Reading a designed interface: a 94-residue minibinder against a DUF7226 domain-containing protein

Target, the DUF7226 domain-containing protein from Prevotellaceae (possibly one domain of it): MNKILIQANNLDTVIDVFKYIYMHPCCKRQEVADYCGFSLRQVAYYTNACKYLDLLHDDWTPTELAIDIFENNMAEVKERIYKRIIEDDMIGQVYRYMTDNPDDSPYEMAKSLTMRYFPGLSDAVYCRRSSNIVKWCKKIIQYNNLK
Binder, the starting design: SAVEKYEKEMAKFAKKIQAALKKNPNRLKKEYKKLYKLAKKAKKKGKKTSPKLRKAVMKQAAFVARLTDDAALQKAGFRYGIAFQRYHNAREAQ

A model of the two together, with the target as the first chain:
Amino acid sequence: MNKILIQANNLDTVIDVFKYIYMHPCCKRQEVADYCGFSLRQVAYYTNACKYLDLLHDDWTPTELAIDIFENNMAEVKERIYKRIIEDDMIGQVYRYMTDNPDDSPYEMAKSLTMRYFPGLSDAVYCRRSSNIVKWCKKIIQYNNLK
Amino acid sequence: SAVEKYEKEMAKFAKKIQAALKKNPNRLKKEYKKLYKLAKKAKKKGKKTSPKLRKAVMKQAAFVARLTDDAALQKAGFRYGIAFQRYHNAREAQ
């Protein structure tokens, strides 16, 4: 699968979109837009994030990973998606950097990683997309600290 | 083969749906009967099952799964729909 640098900024919404599509096979893009209250462009961003995480195929059918995650416990879907994010080759490095260096700013490191993994984009895109990755990692760290 | 694997999975999850329905209210039995009729029609049409009929089967299986809080029935309903889709995809690839 050709991966697209993550565009979606709200990790909770990525999880909600995944759950909706899993539970509503053959749903249309407009159904997701209506469910989430956002545009078709945003639907593309969030479904591309699901594809990046190996949760959906290009035709929105679930992957084997998605089936495993959903079947183990509906209440634990979020935790299992967090685990997939931490295990990602690129995002996991940002996560580990932030956990190992909590007093350091992670943004320069995250930006450098996005440039290495996805060459040929503009500087503005790298700044914007790497900050989303940092935001996702912050959410997972906060979740782990509270449980 | 992939066709045989997914056919066995469909049968497995259909049996799990039936077993779970013995424990559940008549509303679920009604919606299961709708799924059964759709699945039977698709089986009769075989390779000629239209995309519309395939979508109907998958949507109804997911609907049965969403009507209950029984975890086993939810899993069986969602997995039946997935196995059904994979069966037809594999059969078309033959």

Where does this binder sit? On the target, the site combines helix residues (Tyr22, Met23, Glu64, Ile67, Phe70 and Glu71) with loop residues (His24, Pro25, Cys26, Asp59, Trp60, Thr61, Pro62 and Met74). It is a partly greasy surface with two acidic residues, Glu64 and Glu71, on its helices.

The binder meets it with its third and fourth helices. From helix 3, Lys55, Met58 and Lys59 reach the target's Cys26, Met58 and Ala62 lie against Pro25, and Arg66 contacts Met23 and His24 while its side chain hydrogen-bonds to the backbone of Met23. From helix 4, Phe78 rests among Tyr22, Met23 and Phe70, and Ile82 among Tyr22, Pro62 and Ile67. Lys75 lies against Glu71, Arg79 forms a salt bridge with Glu71 and touches Ile67, Gln85 meets Thr61, and Arg86 forms a salt bridge with Glu64.

The structures here are computed, and so is every verdict on binding; nothing has been measured at the bench. Each round changes one or two binder residues in the running best, the design that ranks highest so far.

Problem: The first round makes the double replacement A14L/Q74R in the starting design. Ala14, in helix 1, has no steady contact with the target. Gln74, in helix 4, only grazes the target's Met74. What do a larger greasy residue and a positive charge do here?

Solution: The variant ranks lower in the model, and the starting design remains the running best. Leu14 still finds no partner on the target, and Arg74 has the same faint contact with Met74. Elsewhere, the binder's Asn89 gains a hydrogen bond to the target's Asp59, while Lys59 loses Cys26. These contacts don't explain the drop, and the pair can't be separated.

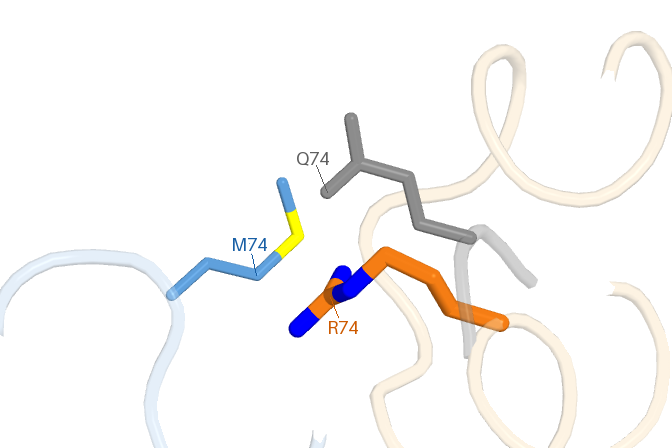
Close-up of Q74R beside the target's Met74, with the old side chain in gray, the new one in orange and the target in blue. These views use one predicted model apiece and draw its polar contacts as dashes; the description keeps to bonds found in a majority of the models.

Problem: Next comes K29E/L67N, again in the starting design. Lys29 is in a loop and Leu67 in helix 3, and neither has a steady contact with the target. Can replacements away from the contact surface matter?

Solution: By the model, this version is more likely to bind, and it becomes the running best. Glu29 and Asn67 touch the target no more than their predecessors did. One residue changes from positive to negative and the other from greasy to polar, but the contacts offer no explanation, and the credit can't be divided.

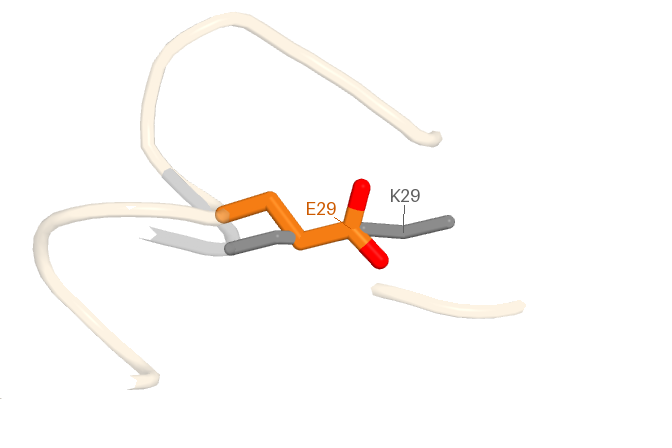
Close-up of K29E, where no target residue is close enough to be drawn.

Problem: Now take R79K/Q85G, both in helix 4. Arg79 forms the salt bridge with the target's Glu71 and lies against Ile67. Gln85 makes light contact with Thr61. Lysine keeps the positive charge; glycine removes the side chain altogether. Does the interface tolerate both?

Solution: Predicted affinity falls sharply, and the running best stands. The model no longer settles on a trustworthy arrangement, so there are no new contacts to read. Lysine preserves arginine's charge but not its shape, and glycine has nothing to reach out with. Either could be responsible.

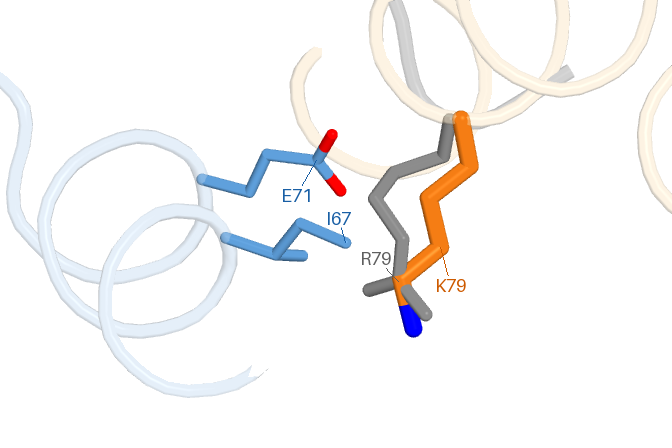
Close-up of R79K near the target's Ile67 and Glu71.

Problem: The next round has a single replacement, K55E. Lys55, in helix 3, lies against the target's Cys26. What happens when its charge is reversed?

Solution: The variant ranks higher by prediction and becomes the running best. Glu55 still rests against Cys26, so the contact survives while the charge flips. One possible reason is that Lys28 and Arg29 follow closely in the target's sequence, where a negative charge could be more welcome than a positive one. No salt bridge to either is seen, so this remains a guess.

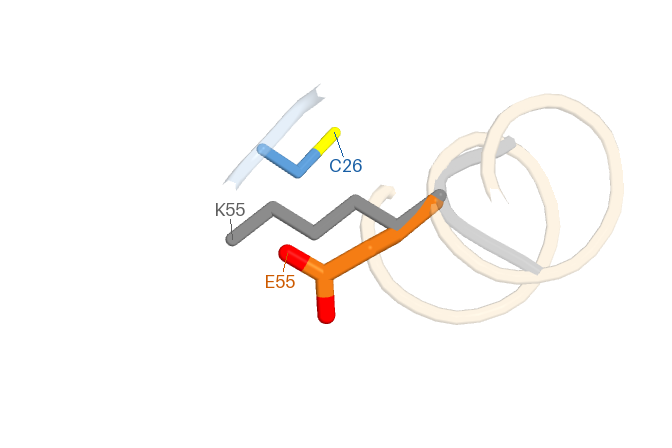
Close-up of K55E beside the target's Cys26.

Problem: Consider Y87W, a swap of one large aromatic residue for another. Tyr87 is in helix 4 but has no steady contact with the target. Is the exchange neutral?

Solution: It isn't, by the model: the variant is less likely to bind, and the running best is unchanged. Trp87 makes no steady contact either. The interface therefore gives no reason for the loss.

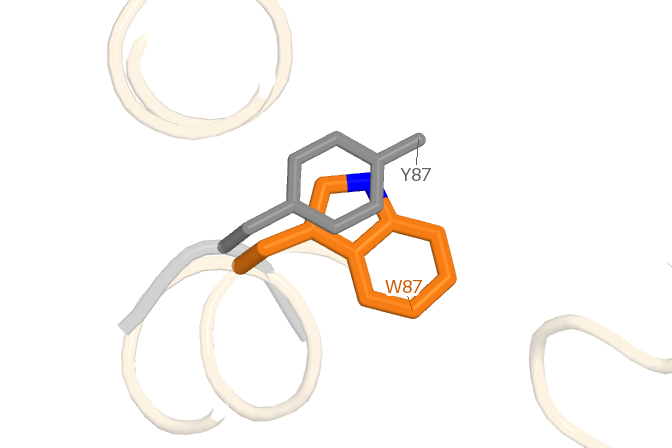
Close-up of Y87W, where no target residue is close enough to be drawn.

Problem: This round brings R66E/I82F. Arg66, in helix 3, touches Met23 and His24 and hydrogen-bonds through its side chain to the backbone of Met23. Ile82, in helix 4, sits among Tyr22, Pro62 and Ile67. What follows from reversing a charge at one place and adding an aromatic ring at the other?

Solution: The variant ranks far worse in the prediction, so the running best is kept. Its interface can't be modelled with confidence. Glutamate has the opposite charge to arginine, and phenylalanine is bulkier than isoleucine; either change could disturb the fit, and the round doesn't say which does.

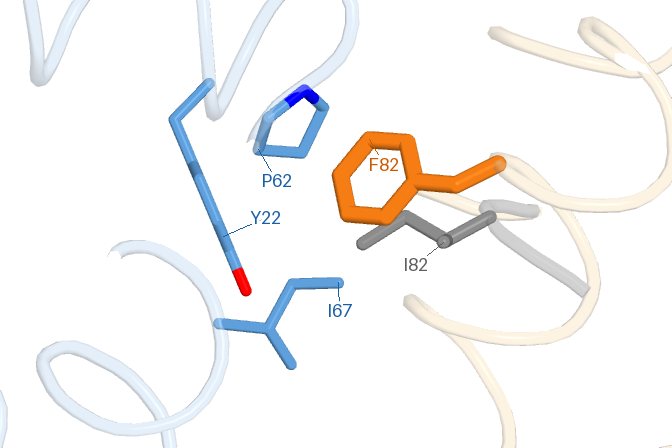
Close-up of I82F near the target's Tyr22, Pro62 and Ile67.

Problem: Gln85 returns, this time alone, as Q85Y. In the running best it lies against the target's Thr61. Would a large aromatic side chain make more of this spot?

Solution: Predicted affinity falls a long way, and the running best holds. No reliable pose emerges for Tyr85. Since this is the only replacement, the loss belongs to it. Tyrosine is much larger than glutamine, and the likely trouble is a lack of room.

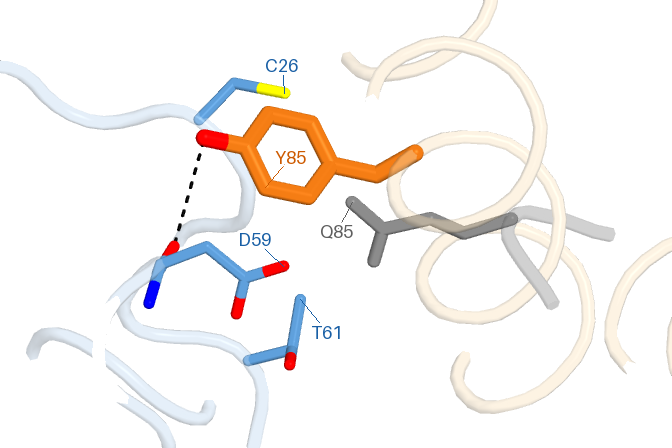
Close-up of Q85Y near the target's Cys26, Asp59 and Thr61.

Problem: A62S is a small step, adding one hydroxyl group. Ala62, in helix 3, lies against the target's Pro25. Does a little polarity help?

Solution: The model ranks the variant lower, and the running best stays in place. Yet Ser62 keeps its contact with Pro25 and gains a side-chain hydrogen bond to the backbone of Met23. An added hydrogen bond is thus no guarantee of a better rank. Perhaps the greasy methyl group of alanine simply suits proline better than a polar hydroxyl does.

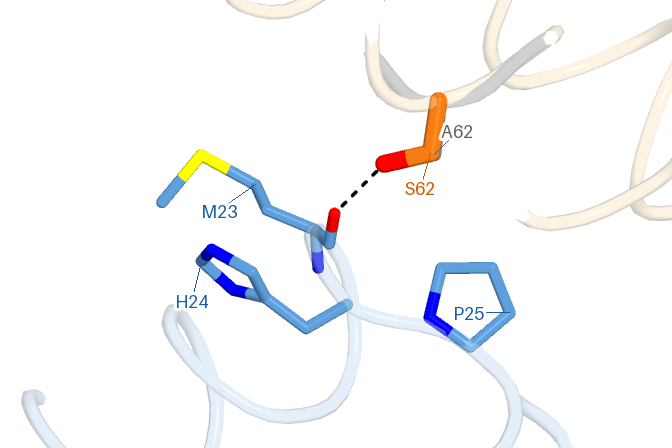
Close-up of A62S near the target's Met23, His24 and Pro25.

Problem: K75H/R79K alters two positive residues of helix 4 that both face the target's Glu71. Lys75 lies against it, and Arg79 forms a salt bridge with it while also touching Ile67. How much can this pair change?

Solution: Not this much, the model suggests: the variant ranks far lower, and the running best is retained. Neither new side chain can be placed with confidence. Histidine is mostly uncharged at neutral pH, which would weaken the attraction to Glu71. Still, R79K arrives in the same round, so the blame is shared.

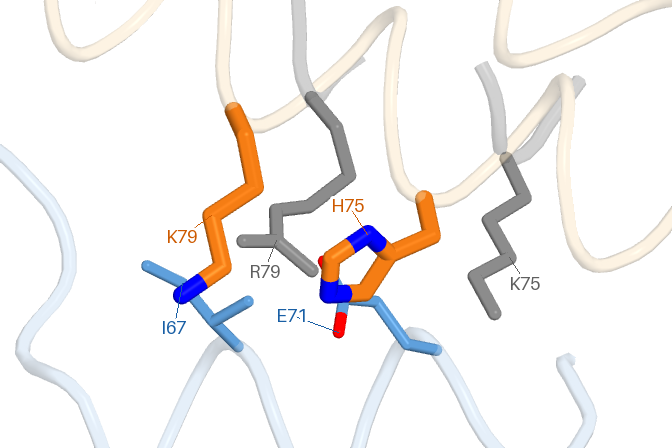
Close-up of R79K and K75H near the target's Ile67 and Glu71.

Problem: Q74R now reappears with a different partner, as A56K/Q74R, in a background that already carries K29E, L67N and K55E. Ala56, in helix 3, has no steady contact with the target. Gln74 lies against the target's Met74. Does the arginine fare as it did before?

Solution: This time the variant is more likely to bind, by the model, and it becomes the running best. Lys56 touches nothing steadily, and Arg74 keeps the contact with Met74. The larger shift is around the target's Cys26: Glu55, Met58 and Lys59 let go of it, while Phe84 and Gln85 take it up, with the side chain of Gln85 hydrogen-bonding to its backbone. That new polar contact may help, but neither replacement can be credited alone.

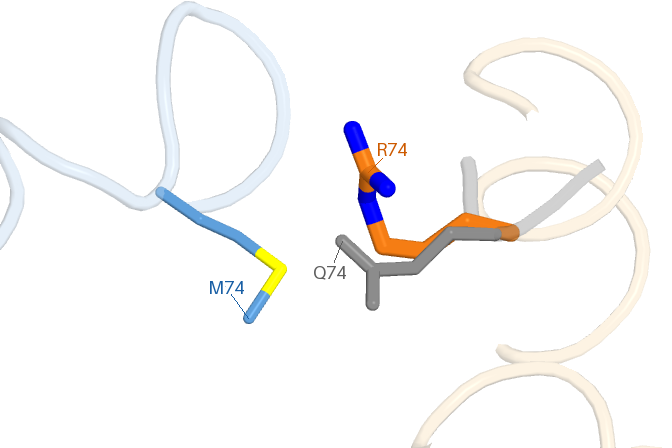
Close-up of Q74R beside the target's Met74.

Problem: With Gln85 now more deeply engaged, consider Q85L. The glutamine side chain hydrogen-bonds to the backbone of Cys26 and Asp59 and lies against Cys26 and Thr61. Leucine is similar in size but greasy. Is size enough?

Solution: Evidently not in the model, where the variant ranks far worse and the running best remains. No dependable pose is found for Leu85. Leucine's side chain can't form hydrogen bonds, so the likely loss is the polar link to the target's backbone.

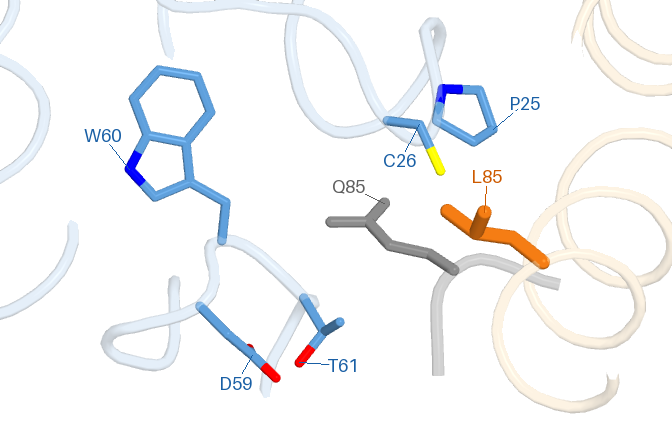
Q85L laid onto the earlier design's pose, near the target's Pro25, Cys26, Asp59, Trp60 and Thr61.

Problem: R66K/I82L looks gentle on paper. Arg66 contacts Met23 and His24 and hydrogen-bonds to the backbone of Met23; Ile82 sits among Tyr22, Pro62 and Ile67. Lysine keeps the charge, and leucine keeps the greasiness and nearly the same size. Is like-for-like good enough?

Solution: Predicted affinity drops steeply, and the running best is untouched. Once more the model can't fix the interface with confidence. Similar chemistry doesn't mean identical shape, and a close fit at either residue may be what is lost. The two effects can't be told apart.

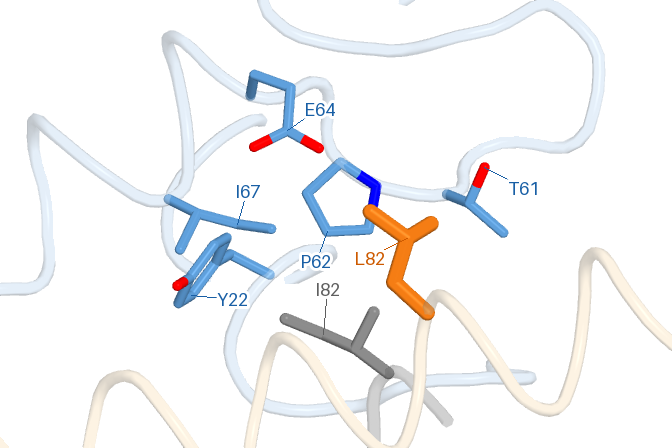
Close-up of I82L near the target's Tyr22, Thr61, Pro62, Glu64 and Ile67.

Problem: R79H tests Arg79 by itself. In the running best this residue lies against the target's Glu71 and forms a salt bridge with it. Can histidine stand in?

Solution: The variant is much less likely to bind, by the model, and the running best stands. His79 has no trustworthy placement. Here the loss can be assigned to a single replacement, and the probable reason is a weakened charge pairing, as histidine is mostly neutral at ordinary pH.

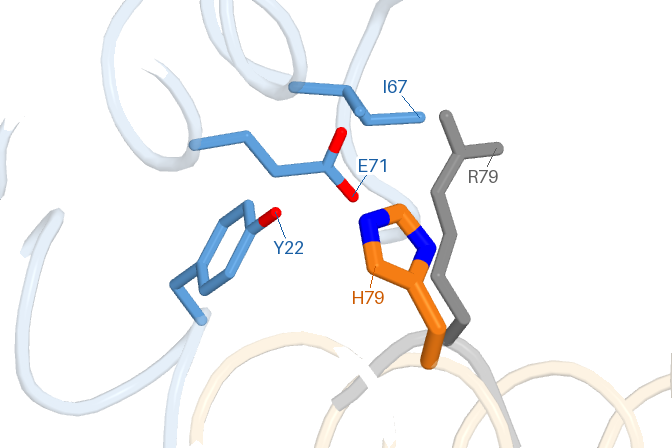
R79H laid onto the earlier design's pose, near the target's Tyr22, Ile67 and Glu71.

Problem: K75R/I82K keeps a positive charge at one position and introduces one at another. Lys75 lies against Glu71, and Ile82 occupies its place among Tyr22, Pro62 and Ile67. What does the site make of that?

Solution: It ranks far lower in the prediction, leaving the running best as it is. No confident interface forms. A charged lysine is a poor match for the mostly greasy surroundings of Ile82, which makes I82K the likelier culprit, though K75R isn't cleared.

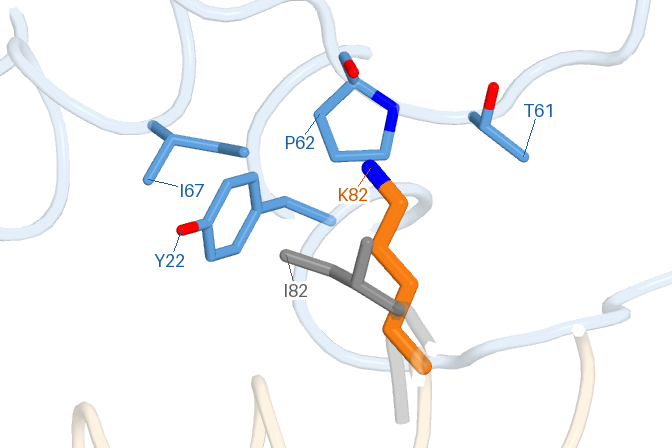
I82K laid onto the earlier design's pose, near the target's Tyr22, Thr61, Pro62 and Ile67.

Problem: M58E/I82T replaces two greasy residues with polar ones. Met58, in helix 3, rests against the target's Pro25, and Ile82 again fills the space by Tyr22, Pro62 and Ile67. Can the interface spare this greasy surface?

Solution: The model says no: predicted affinity falls heavily, and the running best is kept. The new side chains can't be placed reliably. Both replacements take greasy surface away from greasy neighbours, which probably costs the binder, but their shares remain unknown.

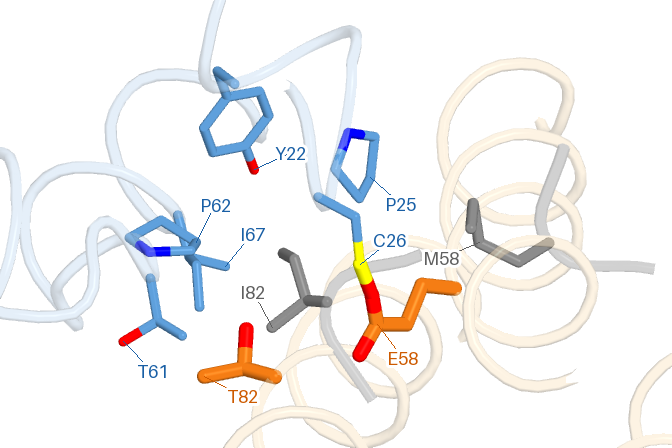
Close-up of I82T and M58E near the target's Tyr22, Pro25, Cys26, Thr61, Pro62 and Ile67.

The overall best is therefore the A56K/Q74R design, which also carries K29E, L67N and K55E. It ranks far better than the starting design, and the model is confident of its interface.

Binder, the final design: SAVEKYEKEMAKFAKKIQAALKKNPNRLEKEYKKLYKLAKKAKKKGKKTSPKLREKVMKQAAFVARNTDDAALRKAGFRYGIAFQRYHNAREAQ

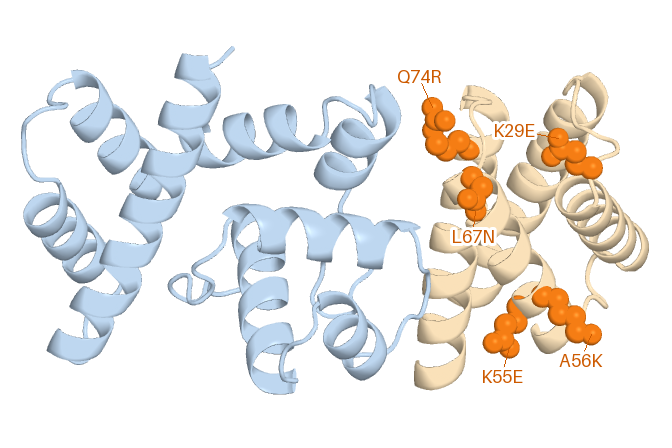
The whole final complex, with the target in pale blue, the binder in pale orange and the side chains that differ from the start as orange spheres.

What does this target want from a binder? The predictions favor a greasy core, with Phe78 against Tyr22, Met23 and Phe70, and Ile82 against Tyr22, Pro62 and Ile67. Phe78 is never tested. Phenylalanine, leucine, lysine and threonine all do badly at position 82, but always alongside another replacement, so keeping isoleucine is the cautious choice. Near Pro25, small Ala62 is preferred to serine, and Met58 is probably worth keeping.

Around Glu71, the predictions favor positive charge, above all Arg79. Histidine fails there alone, and lysine fails twice in company. Lys75 probably belongs to the same arrangement, though neither of its replacements is tested alone. Arg66, with its hydrogen bond to the backbone of Met23, is likewise best left alone, with the same doubt.

Position 85 calls for a side chain that is both polar and of moderate size: tyrosine and leucine each fail alone, and glycine fails in company. At position 55, near Cys26, glutamate is favored over lysine.

What is best avoided is bulk at position 85, lost charge at position 79, and the assumption that a similar residue or an extra hydrogen bond must help. Finally, replacements that never touch the target can still shift the prediction either way, for reasons the contacts don't reveal.